Client: The target is a DUF3224 domain-containing protein from Streptosporangiales.

Target sequence: MAGMTFQASGTFDIEAWDADKPYDEQGGNKLTRVHVGKAFHGDLVGTSSTELITVESAAGPVAYVGVEHVQGILHGREGTFVLQHSAGSEDGTPDTQWLRWLIVPTSGTGELAGIRGVGQITVAEDGSHAWALEYTLD

Starting nanobody: QVQLVESGGGLVQAGDSLRLSCAASGRTFGFIREGWFRQAPGKERERVASIEYNGDSGDYADSVKGRFTISRDNAKRTLYLQMNTLKPEDTAVYYCAASHDFPSWYWGQGTQVTVSS

A model of the two together, with the target as the first chain:
Amino acid sequence: MAGMTFQASGTFDIEAWDADKPYDEQGGNKLTRVHVGKAFHGDLVGTSSTELITVESAAGPVAYVGVEHVQGILHGREGTFVLQHSAGSEDGTPDTQWLRWLIVPTSGTGELAGIRGVGQITVAEDGSHAWALEYTLD
Amino acid sequence: QVQLVESGGGLVQAGDSLRLSCAASGRTFGFIREGWFRQAPGKERERVASIEYNGDSGDYADSVKGRFTISRDNAKRTLYLQMNTLKPEDTAVYYCAASHDFPSWYWGQGTQVTVSS
């Protein structure tokens, strides 16, 4: 049964950004597969592995979609879960950027079985990556 | 957050070379992508060259391939564009751009390059 809503936050570091050669460049649009590794700190201590498909248009705007598999300890509960991760910008600047970071229902394992929720990622003034999750456990 | 300032533009003759510089300040460690874009009057902005995190070579627009070289000096927090064999068609405002991770670029204010025939 759905329980209390929990709030978790922290920072992360990008540990890997392994871009393949673009697999499609038609019309000046670069489509690229990228593997991203993250290390999480704060209320989540763990890592994630993300597979992205990215697009950079000739004029500059970028977007991506991907799935992010987290492994770690969240508020003392050990397990894994998957997030849908997508982002883009309308004009290629921070003013029009958007991001969706959504926990995939039923993807939780171990002590995180039944996790559901949404998150956000922001860049702090010092350039660090801040993350937050709002989640429930079934 | 991040400031980017271009320099090195100017008026030159066809066939000349120029080297553009982009000084970065603020949160400059960990850029995932860096690049140079240009915009000629009446045209849309276009990518000229870009380089990925840990990349050892650049990606170039067909129109500049073999003539332009992107490079960076991480110790100086500076991105360069060496432009050889300039043509009148290269006349544009050149912008430096960088991003940490998706989804957006930080943009410089631009530097004018004018190539007369």

Consultant: Every structure and outcome here is a computed prediction, not a measurement.

Client: Numbering each chain sequentially, what happens with the nanobody's Ser50 to Tyr, Pro103 to Thr and Ser104 to Val?

Consultant: The variant underperforms in silico. Tyr50 trades a hydrogen bond to target Lys30 for one to Glu56, and the bond to target Gln97 passes from position 104 to 103. The nanobody's Arg47 and Trp105 lose bonds to the target backbone, which may outweigh the gains.

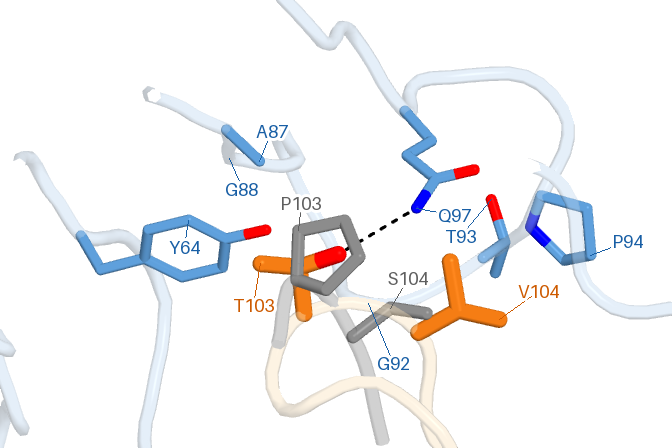
Pro103 to Thr and Ser104 to Val near target Tyr64, Pro94 and Gln97, with old side chains gray, new ones orange and target residues blue. Here and below, any dashes link polar atoms that lie close in one sampled model; a bond that most other predictions lack is treated as absent in the text.

Client: And Arg27 to Asn, Arg33 to Leu, Ser50 to Gly and Tyr53 to Gln?

Consultant: Computed binding drops sharply, with no reliable placement on the target. Arg27 and Ser50 originally hydrogen-bond to target Asp126 and Lys30 respectively, while Arg33 and Tyr53 make little contact. This round cannot single out a cause.

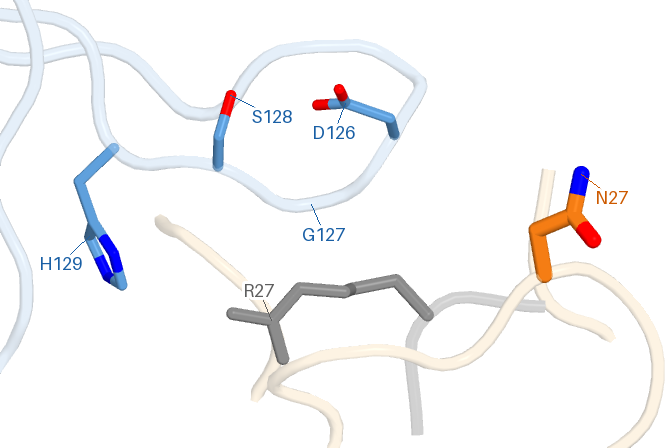
Arg27 to Asn, overlaid on the earlier pose, near target Asp126 and Gly127.

Client: What about Arg33 to Ser, Ser50 to Ala, Asp101 to His and Pro103 to Trp?

Consultant: By the model, it is far less likely to bind, and its position is uncertain. In the baseline, Asp101 hydrogen-bonds to target His129, and Pro103 nestles against target Ala87, Gly88 and Gln97. Tryptophan may be too bulky there, but any of the swaps could matter.

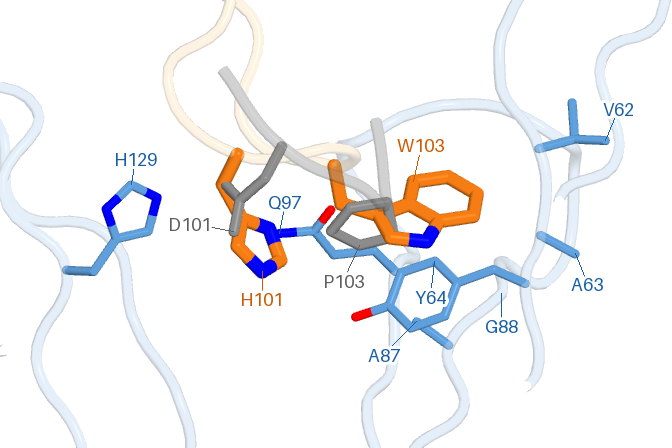
Pro103 to Trp and Asp101 to His near target Ala87, Gly88 and His129.

Client: Pro103 to Ala, alone?

Consultant: Computed binding holds about level, so the baseline stays. Alanine keeps proline's neighbours and, having a backbone NH, adds a hydrogen bond to target Ser89. The ring itself seems dispensable.

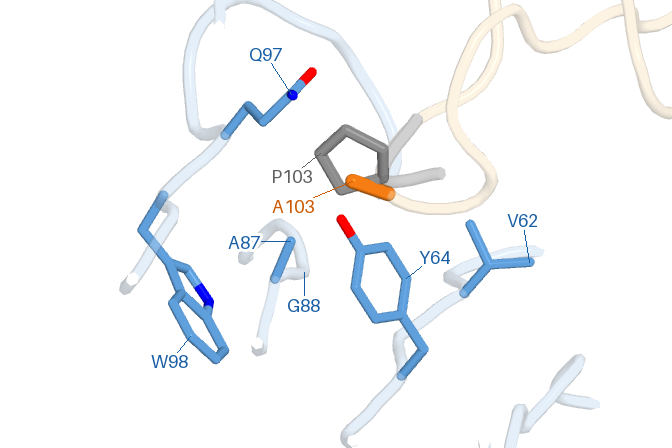
Pro103 to Ala beside target Ala87, Gly88 and Gln97.

Client: How does Arg33 to Leu fare by itself?

Consultant: It is expected to hurt badly, and no dependable complex emerges. Arg33, in CDR1, only grazes target Trp17, Glu56 and Val62, so contacts hardly explain this. Its positive charge may complement Glu56.

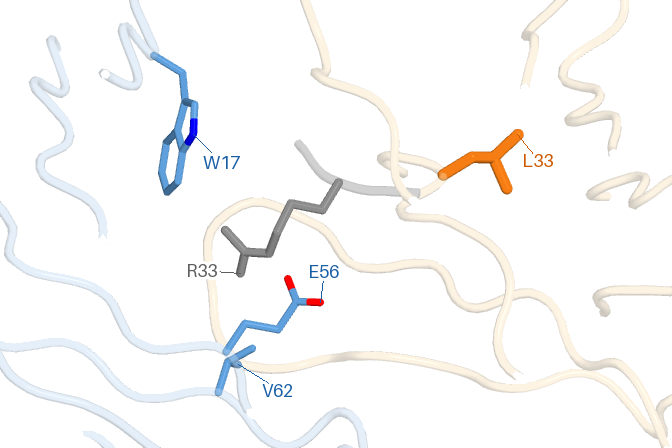
Arg33 to Leu, overlaid on the earlier pose, near target Trp17, Glu56 and Val62.

Client: Ser104 to Asp, in CDR3?

Consultant: Computed binding goes down. Serine sits against target Thr93 and Pro94 and hydrogen-bonds to Gln97, whereas aspartate merely touches Gln97. The nanobody's Pro103 and Trp105 also lose backbone bonds, suggesting that a larger, charged group unsettles the loop.

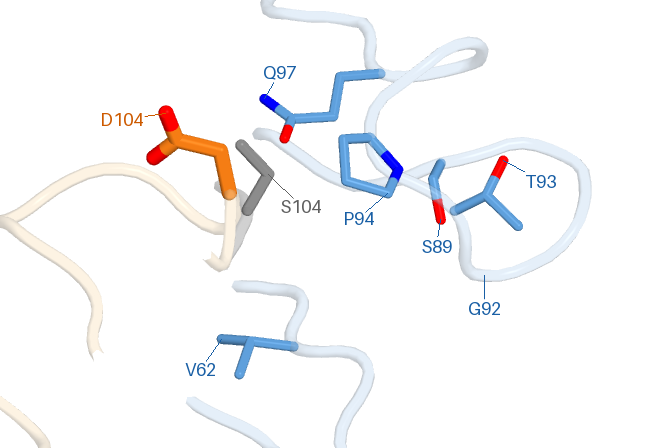
Ser104 to Asp near target Thr93, Pro94 and Gln97.

Client: Suppose we combine Ile32 to Val, Ser57 to Tyr, Phe102 to Leu and Ser104 to Ala?

Consultant: That outperforms in silico and becomes the baseline. Position 102 shifts from target Val62 and Tyr64 to Gln97, Ile121 and Val123, a largely hydrophobic patch that plausibly suits leucine. Tyr57 newly reaches target Lys21 and Pro22. Val32 stays against target Trp17, and Ala104 against Thr93 and Pro94. No single swap can be credited.

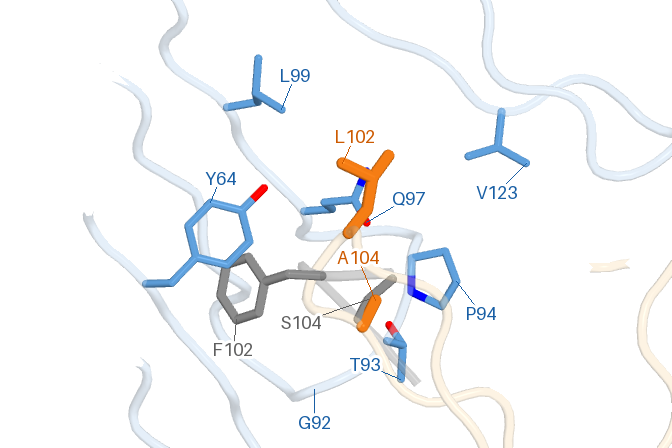
Phe102 to Leu and Ser104 to Ala near target Pro94, Gln97 and Val123.

Client: From there, Tyr57 to Val, Leu102 to Trp, Ala104 to Asp and Trp105 to Phe?

Consultant: Predicted binding falls steeply, leaving no trustworthy pose. Trp105 lies against target Glu56 and Val62 and hydrogen-bonds to the Gly60 backbone, probably through a ring NH that phenylalanine lacks. Aspartate at 104 is already suspect, though the swaps cannot be separated.

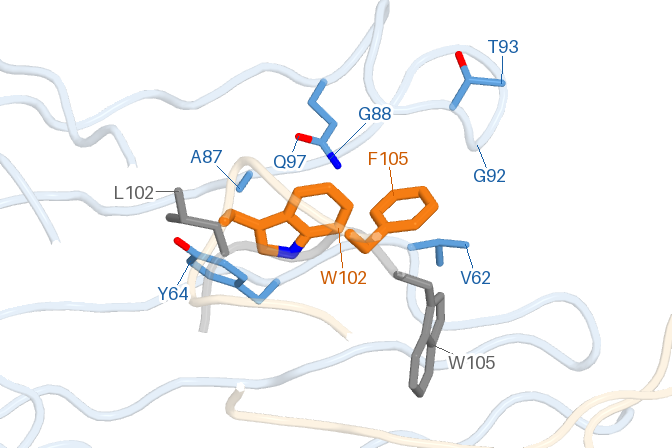
Leu102 to Trp and Trp105 to Phe near target Val62, Gly92 and Gln97.

Client: What does Arg33 to Phe do?

Consultant: The model finds binding far less likely and cannot place the nanobody with confidence. An aromatic ring, like leucine, fails to replace arginine near target Glu56. Charge may matter more here than the faint contacts imply.

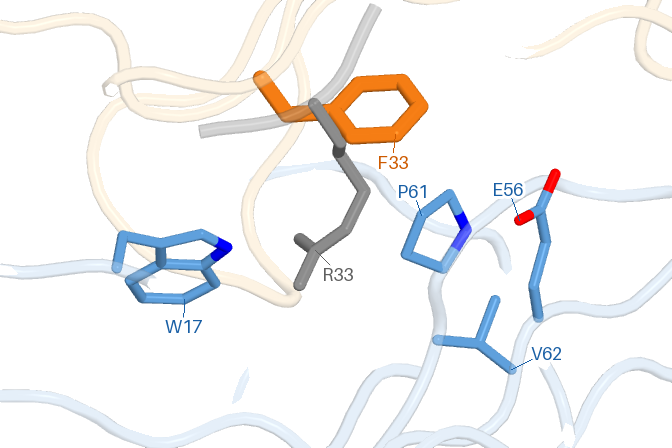
Arg33 to Phe near target Trp17, Glu56 and Val62.

Client: And Asp59 to Asn, in CDR2?

Consultant: There is little change in silico, and Asp59 stays. Asparagine still touches target Lys30 but gives up the salt bridge. It also removes a like charge near target Glu25, so the effects may cancel.

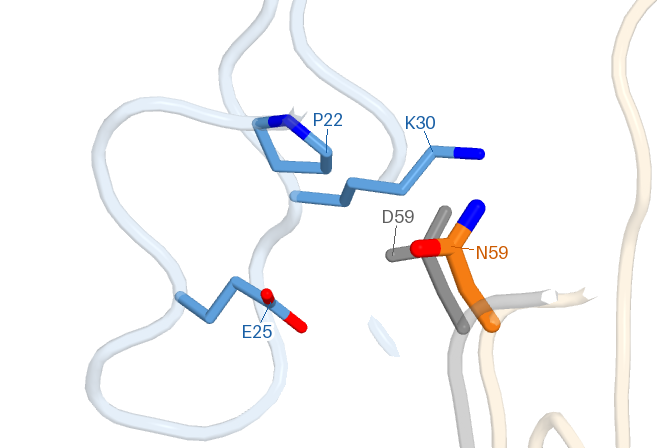
Asp59 to Asn near target Pro22, Glu25 and Lys30.

Client: Tyr57 to Phe?

Consultant: It is expected neither to help nor to hurt, so Tyr57 remains. Phenylalanine loses tyrosine's hold on target Lys21 and Pro22, which suggests those contacts contribute little.

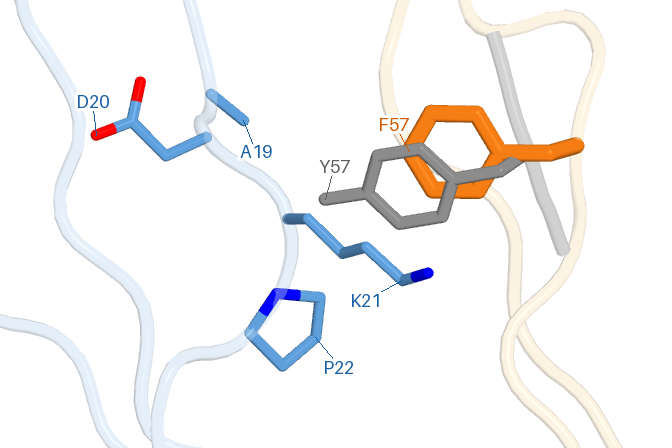
Tyr57 to Phe near target Lys21 and Pro22.

Client: How about Gly58 to Thr, Ser99 to Arg and Asp101 to Ser?

Consultant: Computed binding goes up, and all three join the baseline. Arg99 reaches target Val62, where serine had no lasting contact. Ser101 still touches target Ile14 and Trp17 and hydrogen-bonds to His129, while position 58 stays clear of the target. The nanobody's Arg33 now forms a salt bridge with target Glu56, though Ser50 and Glu52 lose hydrogen bonds. Added positive charge may suit this acidic target, but no swap is isolated.

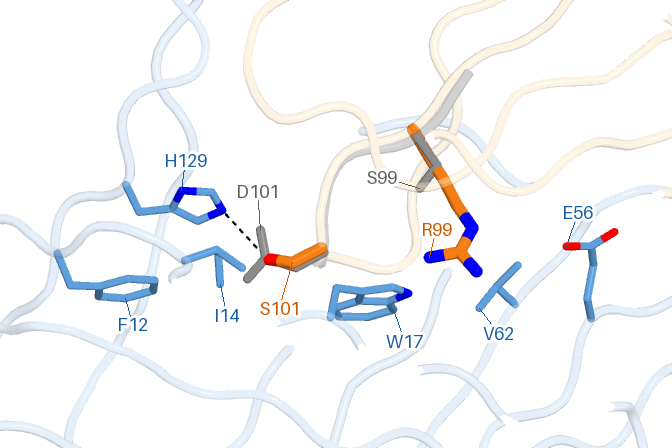
Asp101 to Ser and Ser99 to Arg near target Trp17, Val62 and His129.

Client: His100 to Tyr?

Consultant: By the model, this is more likely to bind, so it becomes the baseline. Both rings rest on target Val123 and Gly127, but the larger one may cover them better. The nanobody's Arg27 also gains contact with target Gly127 and Ser128.

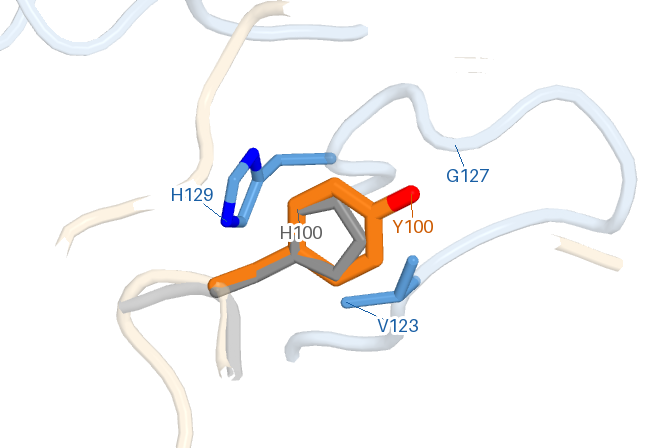
His100 to Tyr beside target Val123 and Gly127.

Client: What comes of Ala104 to Thr?

Consultant: It underperforms by a wide margin in silico. Threonine keeps alanine's contacts with target Thr93, Pro94 and Gln97. The nanobody's Arg47 loses its salt bridge to target Glu56, while Arg99 gains one. Contacts don't account for so large a drop, though a branched side chain may crowd the site.

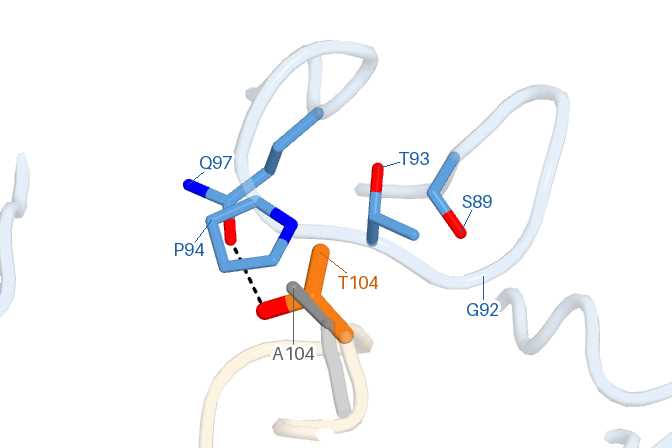
Ala104 to Thr near target Thr93, Pro94 and Gln97.

Client: Tyr106 to Asn?

Consultant: Computed binding barely moves, and the baseline stands. Asparagine gives up tyrosine's contact with target Pro94, apparently a minor one.

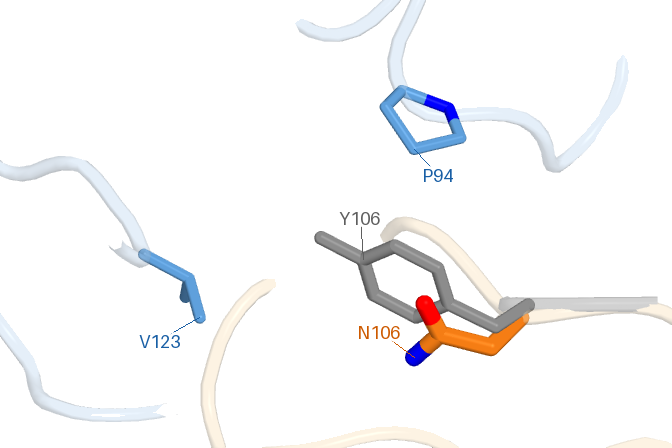
Tyr106 to Asn near target Pro94 and Val123.

Client: And Pro103 to Tyr?

Consultant: That swap is expected to hurt greatly. Tyrosine leaves target Val62 and Gly88 and stretches to Leu99, Ile121 and Val123, while the nanobody's Leu102 loses target Gln97 and Ile121. The big ring seems to displace its neighbour, a problem alanine would avoid.

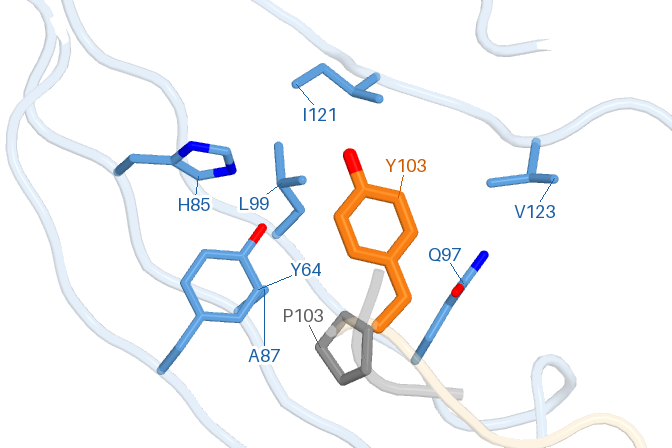
Pro103 to Tyr near target Tyr64, Leu99, Ile121 and Val123.

Client: Which design comes out best overall?

Consultant: The baseline reached with His100 to Tyr, which far outperforms the start in silico and has a confidently predicted interface. It also carries Val32, Tyr57, Thr58, Arg99, Ser101, Leu102 and Ala104.

Final nanobody: QVQLVESGGGLVQAGDSLRLSCAASGRTFGFVREGWFRQAPGKERERVASIEYNGDYTDYADSVKGRFTISRDNAKRTLYLQMNTLKPEDTAVYYCAARYSLPAWYWGQGTQVTVSS

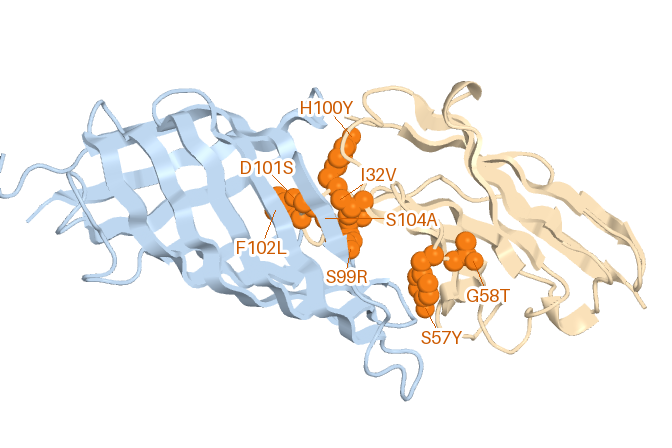
The final complex, with the target pale blue, the nanobody pale orange and changed side chains as orange spheres.

Client: So what does this target want from a binder?

Consultant: The predictions favor an interface carried by CDR3, with framework support. They favor tyrosine at 100, over target Val123 and Gly127, and small residues at 103 and 104: proline or alanine at the first, alanine or serine at the second. The best design also has Arg99 on target Val62, Ser101 bonded to His129, and Leu102 against Ile121 and Val123, though none is tested alone. Its Trp105 and framework Arg45, Arg47 and Trp107 hydrogen-bond to the target backbone.

Arginine is favored at 33, near target Glu56, while positions 57, 59 and 106 tolerate the swaps tried. The predictions argue against hydrophobic replacements at 33, a large aromatic at 103, and aspartate or threonine at 104.